The target is an HPt domain-containing protein from Maricaulis, possibly a single domain of it: MSNWQDHPEVDPTIIQGLIDAVGHDAFSGMRDQFVTDLRSLAEAYKQAHAGADFDQARAHAHALKGAAANIGLVQLSVIAGQLERDGSDPGSDLAAILDRSIVRLEAAS

The starting binder is a nanobody (VHH) of 124 residues: QVQLQESGGGLVQPGGSLRLSCAASGFTPNSPHMSWVRQAPGEGREWVSDISRTAGLTFYADSVKGRFTIARDNVKNTLYLLMDSLKSDDTAVYYCARGAYFVFPFSLDHYEHWGQGTQVTVSS

The two are predicted to dock like this:
Amino acid sequence: MSNWQDHPEVDPTIIQGLIDAVGHDAFSGMRDQFVTDLRSLAEAYKQAHAGADFDQARAHAHALKGAAANIGLVQLSVIAGQLERDGSDPGSDLAAILDRSIVRLEAAS
Amino acid sequence: QVQLQESGGGLVQPGGSLRLSCAASGFTPNSPHMSWVRQAPGEGREWVSDISRTAGLTFYADSVKGRFTIARDNVKNTLYLLMDSLKSDDTAVYYCARGAYFVFPFSLDHYEHWGQGTQVTVSS
Repeated sequence: MSNWQDHPEVDPTIIQGLIDAVGHDAFSGMRDQFVTDLRSLAEAYKQAHAGADFDQARAHAHALKGAAANIGLVQLSVIAGQLERDGSDPGSDLAAILDRSIVRLEAAS
Repeated sequence: QVQLQESGGGLVQPGGSLRLSCAASGFTPNSPHMSWVRQAPGEGREWVSDISRTAGLTFYADSVKGRFTIARDNVKNTLYLLMDSLKSDDTAVYYCARGAYFVFPFSLDHYEHWGQGTQVTVSS
């Protein structure tokens, strides 16, 4: 069971726990910082992979996996883990999952 | 390689003030996410405050909001915590921590580097 499609998009328990800990207004600002980090890591993976710098690509995928897990973005964490393991072309799937994950984060506040 | 060193702790009376500093040394190619975390005697670690990479946004735990101010100087690679209206509940070792991405309060094990800490004691 390694296909990201077999996983939920988010773990709402993690997201709600963060909101409960810091409040809705603070979470909204933290979320915006976190979204910037997610987009930067995904772009860094794409560029390292395109440049055949596979060690850097794996490092970016590892960070993206950890970042996604941190806030409960399950599908994003799974695809980032797959990219970390095999260094593959991210294709359109990474961008699509990232965009949907950000929609879910923004809707949660 | 990367080292974080806190300073500025001490003994103060309730209502007093302190300013903590955290100096980063070693190679730091990006402006990292940095935060303050504290640990009271016999307790787990408690997130205190965080600041964005560019210092444009600040975040505080409810227990310190309105009393503490976080700041950073990216030229000096230094993080600050200005603590006012100190209470006995603020007694703790204060650590600075850094990570490659924003670390939410429940995920403190995601920080890559920690300082050695500075003791703050508030006693009547």

The site is a helical surface combining nonpolar target residues (L18, V22, M30, F34), polar ones (Q33, D37, N70) and the small G66 and A67. The nanobody starts with CDR1 at D37, CDR2 around Q33, framework residue W47 against M30, and CDR3 spread from L18 to N70. Numbering runs sequentially along each chain, without an antibody scheme. All structures and effects on binding here are computed, not measured. Each design modifies the best one so far, called the incumbent.

The first design combines A55T and S107H, and predicted binding is greatly improved. In CDR2, A55 has no steady partner, whereas threonine brings a hydroxyl and hydrogen-bonds to target Q33. In CDR3, H107 keeps the serine's hydrogen bond to target N70 and also rests against that residue. Either addition could account for the gain. Both mutations are carried forward.

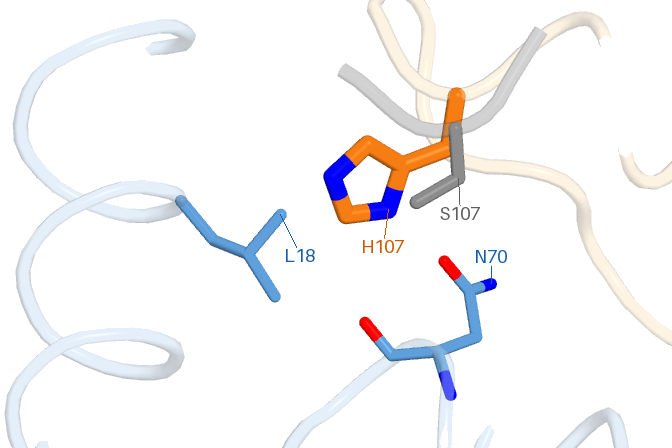
S107H beside target L18 and N70, with the old side chain in gray, the new one in orange and target residues in blue. In every panel, a dashed line is a polar contact in that particular model; the text follows the consensus of the predictions, so the two can differ.

Y101H with V103T ranks far worse, and the incumbent stays. Binder Y101 lies across target F34, D37, L41, G66, A67 and N70, while V103 has no lasting contact. The variant cannot be placed reliably on the target. A smaller, more polar ring may cover this patch poorly, but the effect of V103T is not separated.

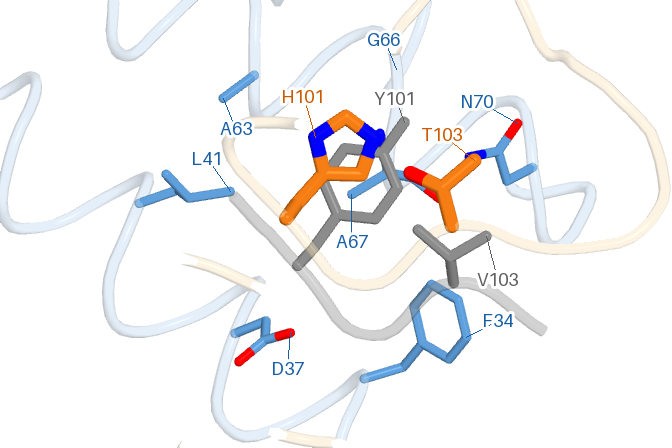
Y101H and V103T, with target residues including F34, D37, G66 and N70.

F106T is predicted to bind more tightly. The phenylalanine sits against target L18, A21 and V22, whereas the threonine only grazes L18 and A21. Lost contact does not itself explain a gain; perhaps the bulky ring constrains how the rest of CDR3 settles. This design becomes the incumbent.

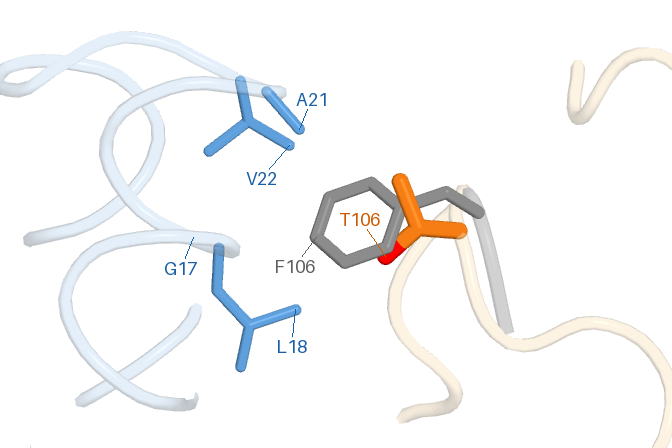
F106T next to target G17, L18, A21 and V22.

Pairing P105W with H110T gives a large predicted loss, and neither is kept. In the incumbent, P105 touches target V22 and H110 touches target N70; the variant's binding geometry is uncertain. Proline restricts the backbone, so a large tryptophan could reshape the loop as well as crowd it, though removing the histidine may also matter.

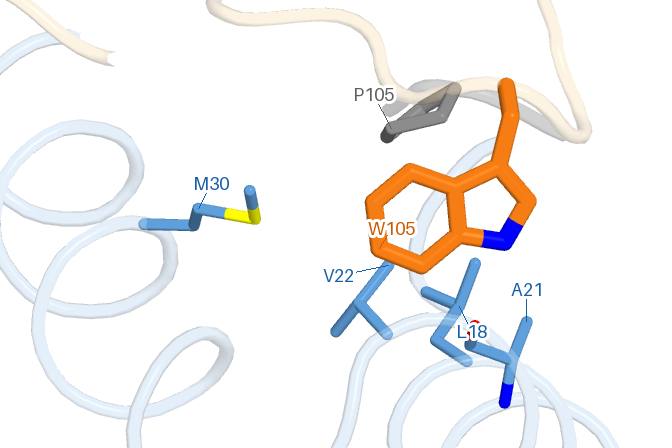
P105W laid onto the earlier design's pose, near target L18, A21, V22 and M30.

With F104L alone, predicted binding is sharply reduced. The binder's ring reaches into a hydrophobic cluster of target L18, F27, M30, F34 and I71, but leucine meets only L18 and N70. New contacts nearby, including a backbone hydrogen bond from binder F102 to target N70, do not compensate. Being nonpolar is apparently not enough to replace the ring, and the incumbent stands.

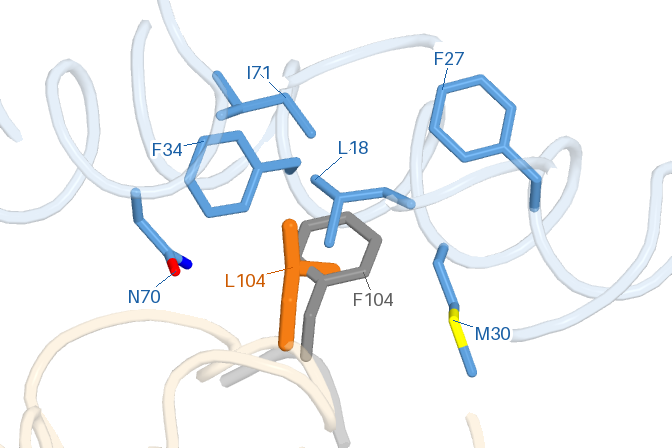
F104L among target L18, F27, M30, F34, N70 and I71.

S52D, in CDR2, is predicted to destabilize the complex strongly and is dropped. Serine and aspartate both just brush target Q33, so the visible differences lie elsewhere. Binder H33 leaves target D37 and hydrogen-bonds to Q33, and binder N30 loses target H60. A plausible reading is that a new negative charge disturbs the polar arrangement around the acidic D37.

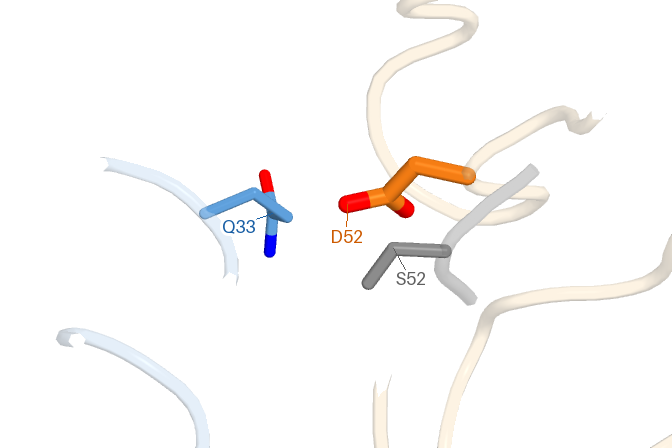
S52D beside target Q33.

The next design carries F59P and P105A, and it ranks far below the incumbent. Binder F59 normally covers target G29, M30 and Q33, and P105 meets V22. No dependable model of the new complex emerges. The pair removes an aromatic surface and changes backbone freedom in both CDR2 and CDR3, so either mutation could be responsible. Both are discarded.

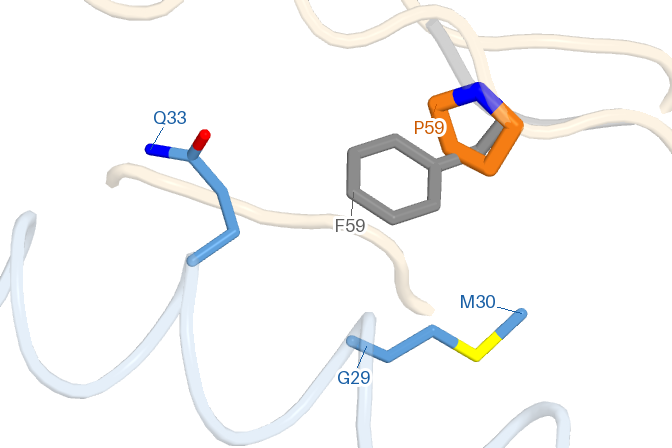
F59P superimposed on the earlier design's pose, with target G29, M30 and Q33.

H33A together with the reversion H107S is predicted to bind much more weakly. Alanine gives up the hydrogen bond from binder H33 to target D37, along with its contact with Q33. Serine at 107 now only skims target N70, where histidine forms a hydrogen bond. Polar contacts thus fade in both CDR1 and CDR3, and the cost cannot be divided between them. Both histidines stay.

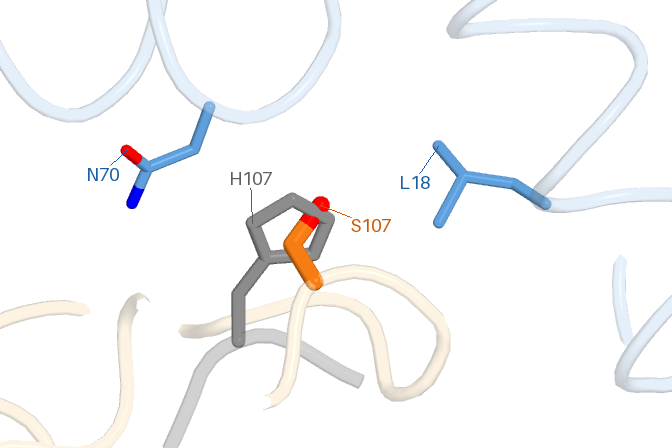
H107S near target L18 and N70.

T55K plus F104Y brings a large predicted loss, leaving the incumbent in place. T55 hydrogen-bonds to target Q33, and F104 occupies the hydrophobic cluster. The variant's placement is too uncertain to read contacts from. Lysine may be too long to reproduce the threonine's bond, or the tyrosine hydroxyl may lack a partner deep among nonpolar side chains.

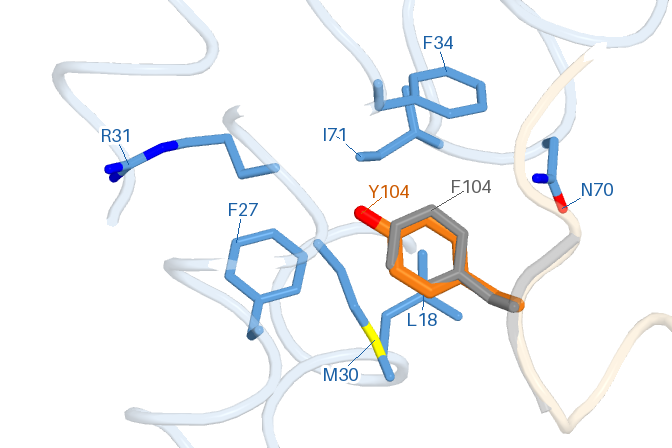
F104Y with target residues including L18, F27, M30, F34 and I71.

For F102L with F104N, predicted binding is improved. L102 retains the contacts with target M30 and Q33 and the backbone hydrogen bond to D37, adding contact with F34 and a backbone bond to N70. N104 gives up most of the hydrophobic cluster, keeping L18, but hydrogen-bonds with target N70, both through its own backbone and to that residue's backbone. Binder P105 spreads onto target L18 and M30, while H107 lets go of N70.

Leucine and asparagine at 104 are similar in size and touch the same target residues, which suggests that the amide's hydrogen bonding makes up for the missing ring. The comparison is imperfect, since position 102 also differs. Both mutations enter the incumbent.

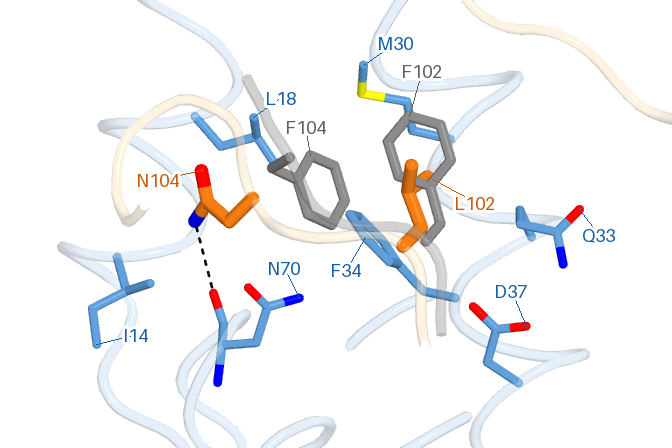
F104N and F102L, with target residues including L18, M30, F34, D37 and N70.

F59V ranks far worse and is not adopted. Phenylalanine spans target G29, M30 and Q33, while valine reaches only M30. Farther away, binder H110 loses target A69, and binder E112 loses its hydrogen bond to target H62. A broad ring probably suits the flat helix surface at G29 and may help set the angle of the whole nanobody.

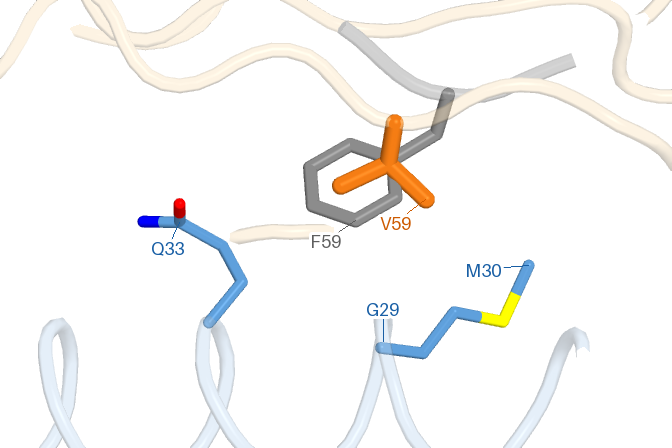
F59V facing target G29, M30 and Q33.

Combining P105G and T106Y greatly reduces predicted binding, so the incumbent holds. P105 now lies against target L18, V22 and M30, and T106 sits lightly by G17, L18 and A21. The variant has no well-defined position on the target. Glycine could loosen the loop and remove nonpolar contact, while tyrosine restores bulk where a smaller residue ranks better.

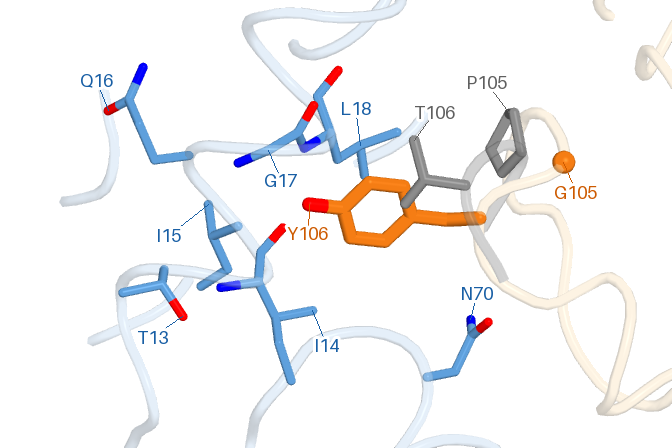
T106Y and P105G laid onto the earlier design's pose, near target T13 through L18 and N70.

H110Q with E112D is predicted to destabilize the complex severely, and both are set aside. Binder H110 rests on target G66, A69 and N70, and E112 hydrogen-bonds to target H62. The new contacts cannot be assigned with confidence. Aspartate keeps the charge but may fall short of H62, and glutamine lacks the histidine's flat ring. Even mild-looking substitutions can be costly as a pair.

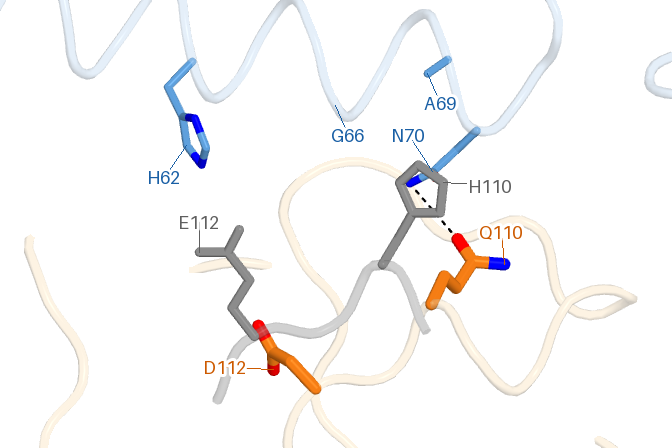
H110Q and E112D beside target H62, G66, A69 and N70.

Y101F and L102F together leave predicted binding essentially unchanged. F101 keeps the tyrosine's contacts apart from target L41, and F102 has the same partners as leucine. In CDR2, hydrogen bonding to target Q33 passes from T55 to S52 and T54. Unless opposing effects cancel, the hydroxyl at 101 is dispensable and position 102 accepts either hydrophobic residue. The incumbent is retained.

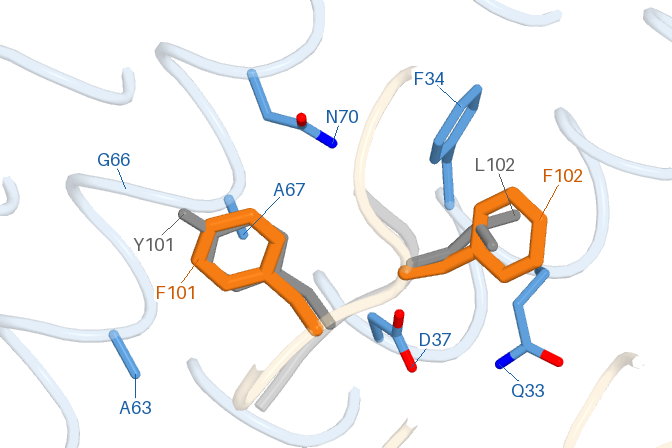
Y101F and L102F, with target residues including Q33, F34, D37 and N70.

T106W on its own is predicted to bind far more weakly and is rejected. Threonine makes only glancing contact with target G17, L18 and A21, and with tryptophan the complex is no longer reliably modelled. Since threonine also outranks phenylalanine, the likely lesson is that this position has little room for a large ring. Light contact need not mean a cavity waiting to be filled.

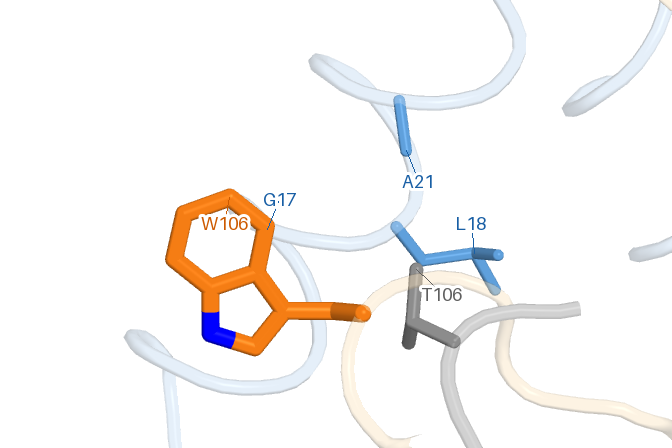
T106W next to target G17, L18 and A21.

A design with Y101G and P105L ranks much worse and is not kept. It removes the ring that covers target D37, L41, G66, A67 and N70, along with the proline that meets L18, V22 and M30. How the variant would sit is unclear, and this pair alone cannot show which removal matters.

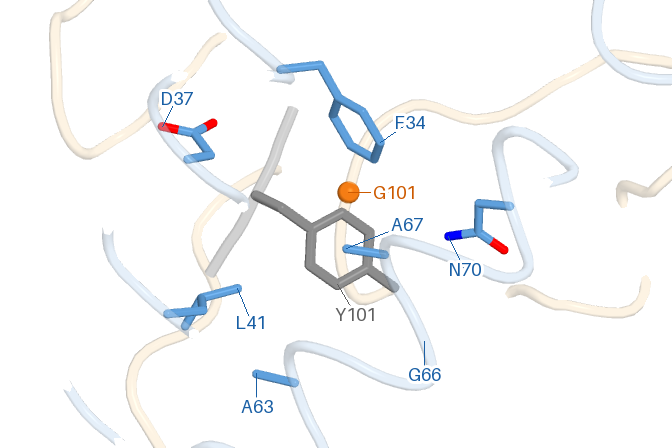
Y101G with target residues including F34, D37, L41, G66 and N70.

Y101G by itself produces a large predicted loss, so tyrosine stays. Again no trustworthy arrangement is found, this time with P105 intact. Replacing the tyrosine with glycine is therefore sufficient for the loss, probably because it uncovers the surface around target G66 and A67 and makes CDR3 more flexible. The effect of P105L alone remains unknown.

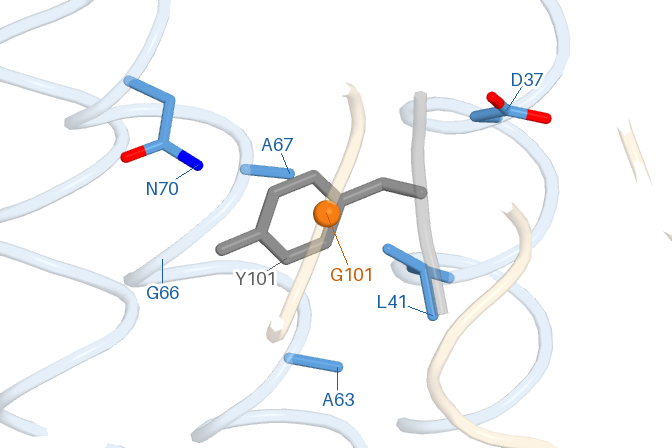
Y101G facing target D37, L41, A63, G66, A67 and N70.

With Y101W and N104F, predicted binding is strongly reduced. W101 gains target F34 and A63 but loses L41 and N70. F104 returns to the hydrophobic cluster at the expense of the asparagine's hydrogen bonds, and binder L102 loses its backbone bond to N70. Although H110 gains a bond to N70, the retreat of the central loop from that residue may explain the result. Neither mutation is isolated, and neither is carried forward.

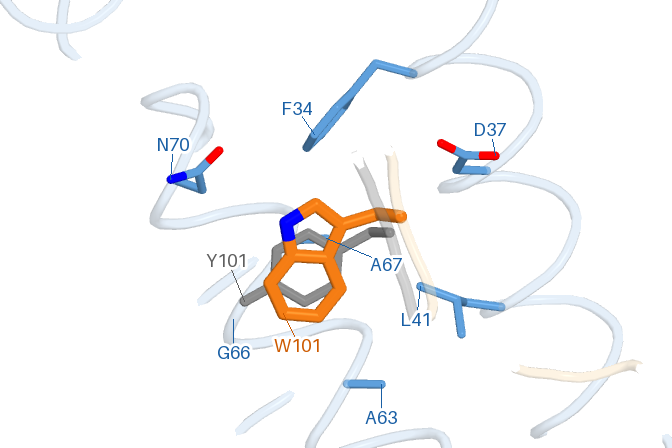
Y101W among target residues including F34, D37, A63, A67 and N70.

S52N ranks about level with the incumbent, which remains in place. Asparagine forms a hydrogen bond to target Q33, which serine hardly reaches, but binder T55 loses its own bond to Q33 and E112 loses its bond to target H62. The exchange appears to bring no net benefit. Since the similarly sized aspartate fares so poorly in an earlier background, charge seems a likelier problem at 52 than size.

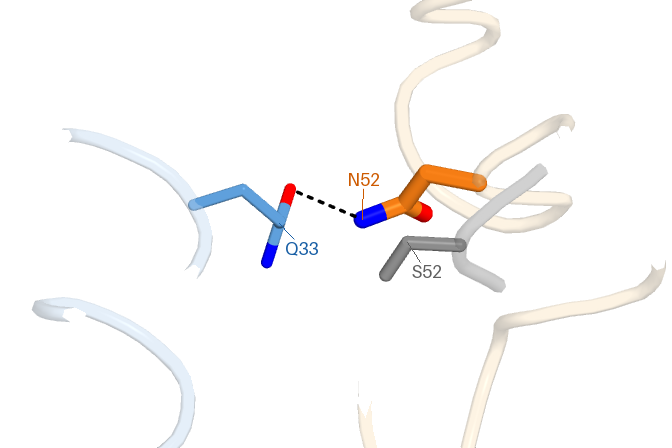
S52N beside target Q33.

The best design overall carries A55T, F102L, F104N, F106T and S107H, and it ranks far better than the start, with a confidently predicted interface: QVQLQESGGGLVQPGGSLRLSCAASGFTPNSPHMSWVRQAPGEGREWVSDISRTTGLTFYADSVKGRFTIARDNVKNTLYLLMDSLKSDDTAVYYCARGAYLVNPTHLDHYEHWGQGTQVTVSS

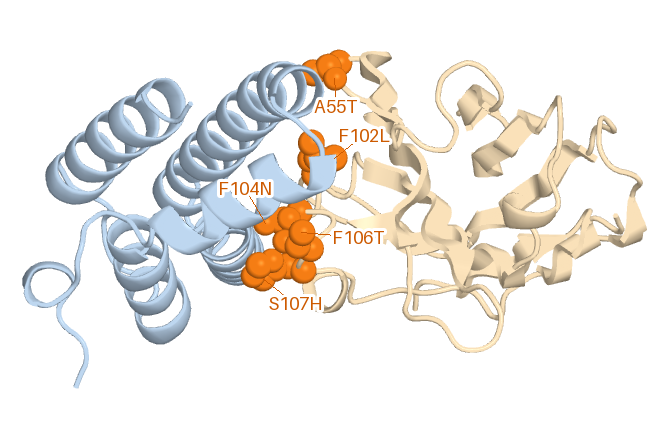
The whole final complex, with the target in pale blue, the binder in pale orange and side chains that differ from the start as orange spheres.

The predictions favor a binder whose CDR3 combines nonpolar contact with hydrogen bonds to target D37 and N70. Binder position 101 calls for a tyrosine or phenylalanine ring over target G66 and A67. Position 102 takes leucine or phenylalanine against M30 and F34, with its backbone bonded to D37 and N70. Asparagine at 104, alongside L102, is the preferred way to engage N70, followed in the loop by proline at 105 and a small residue such as threonine at 106. In CDR2, the predictions favor an aromatic F59 over target G29 and M30, a neutral residue at 52, and a hydrogen-bond partner for target Q33, such as T55.

Binder H33, P105, H110 and E112 are worth keeping, although the evidence for each comes from paired mutations. H107 is retained but has no steady contact in the final complex. The changes to avoid are negative charge at 52, valine at 59, glycine at 101, leucine at 104 and large rings at 106, as well as combinations that draw the center of CDR3 away from target N70.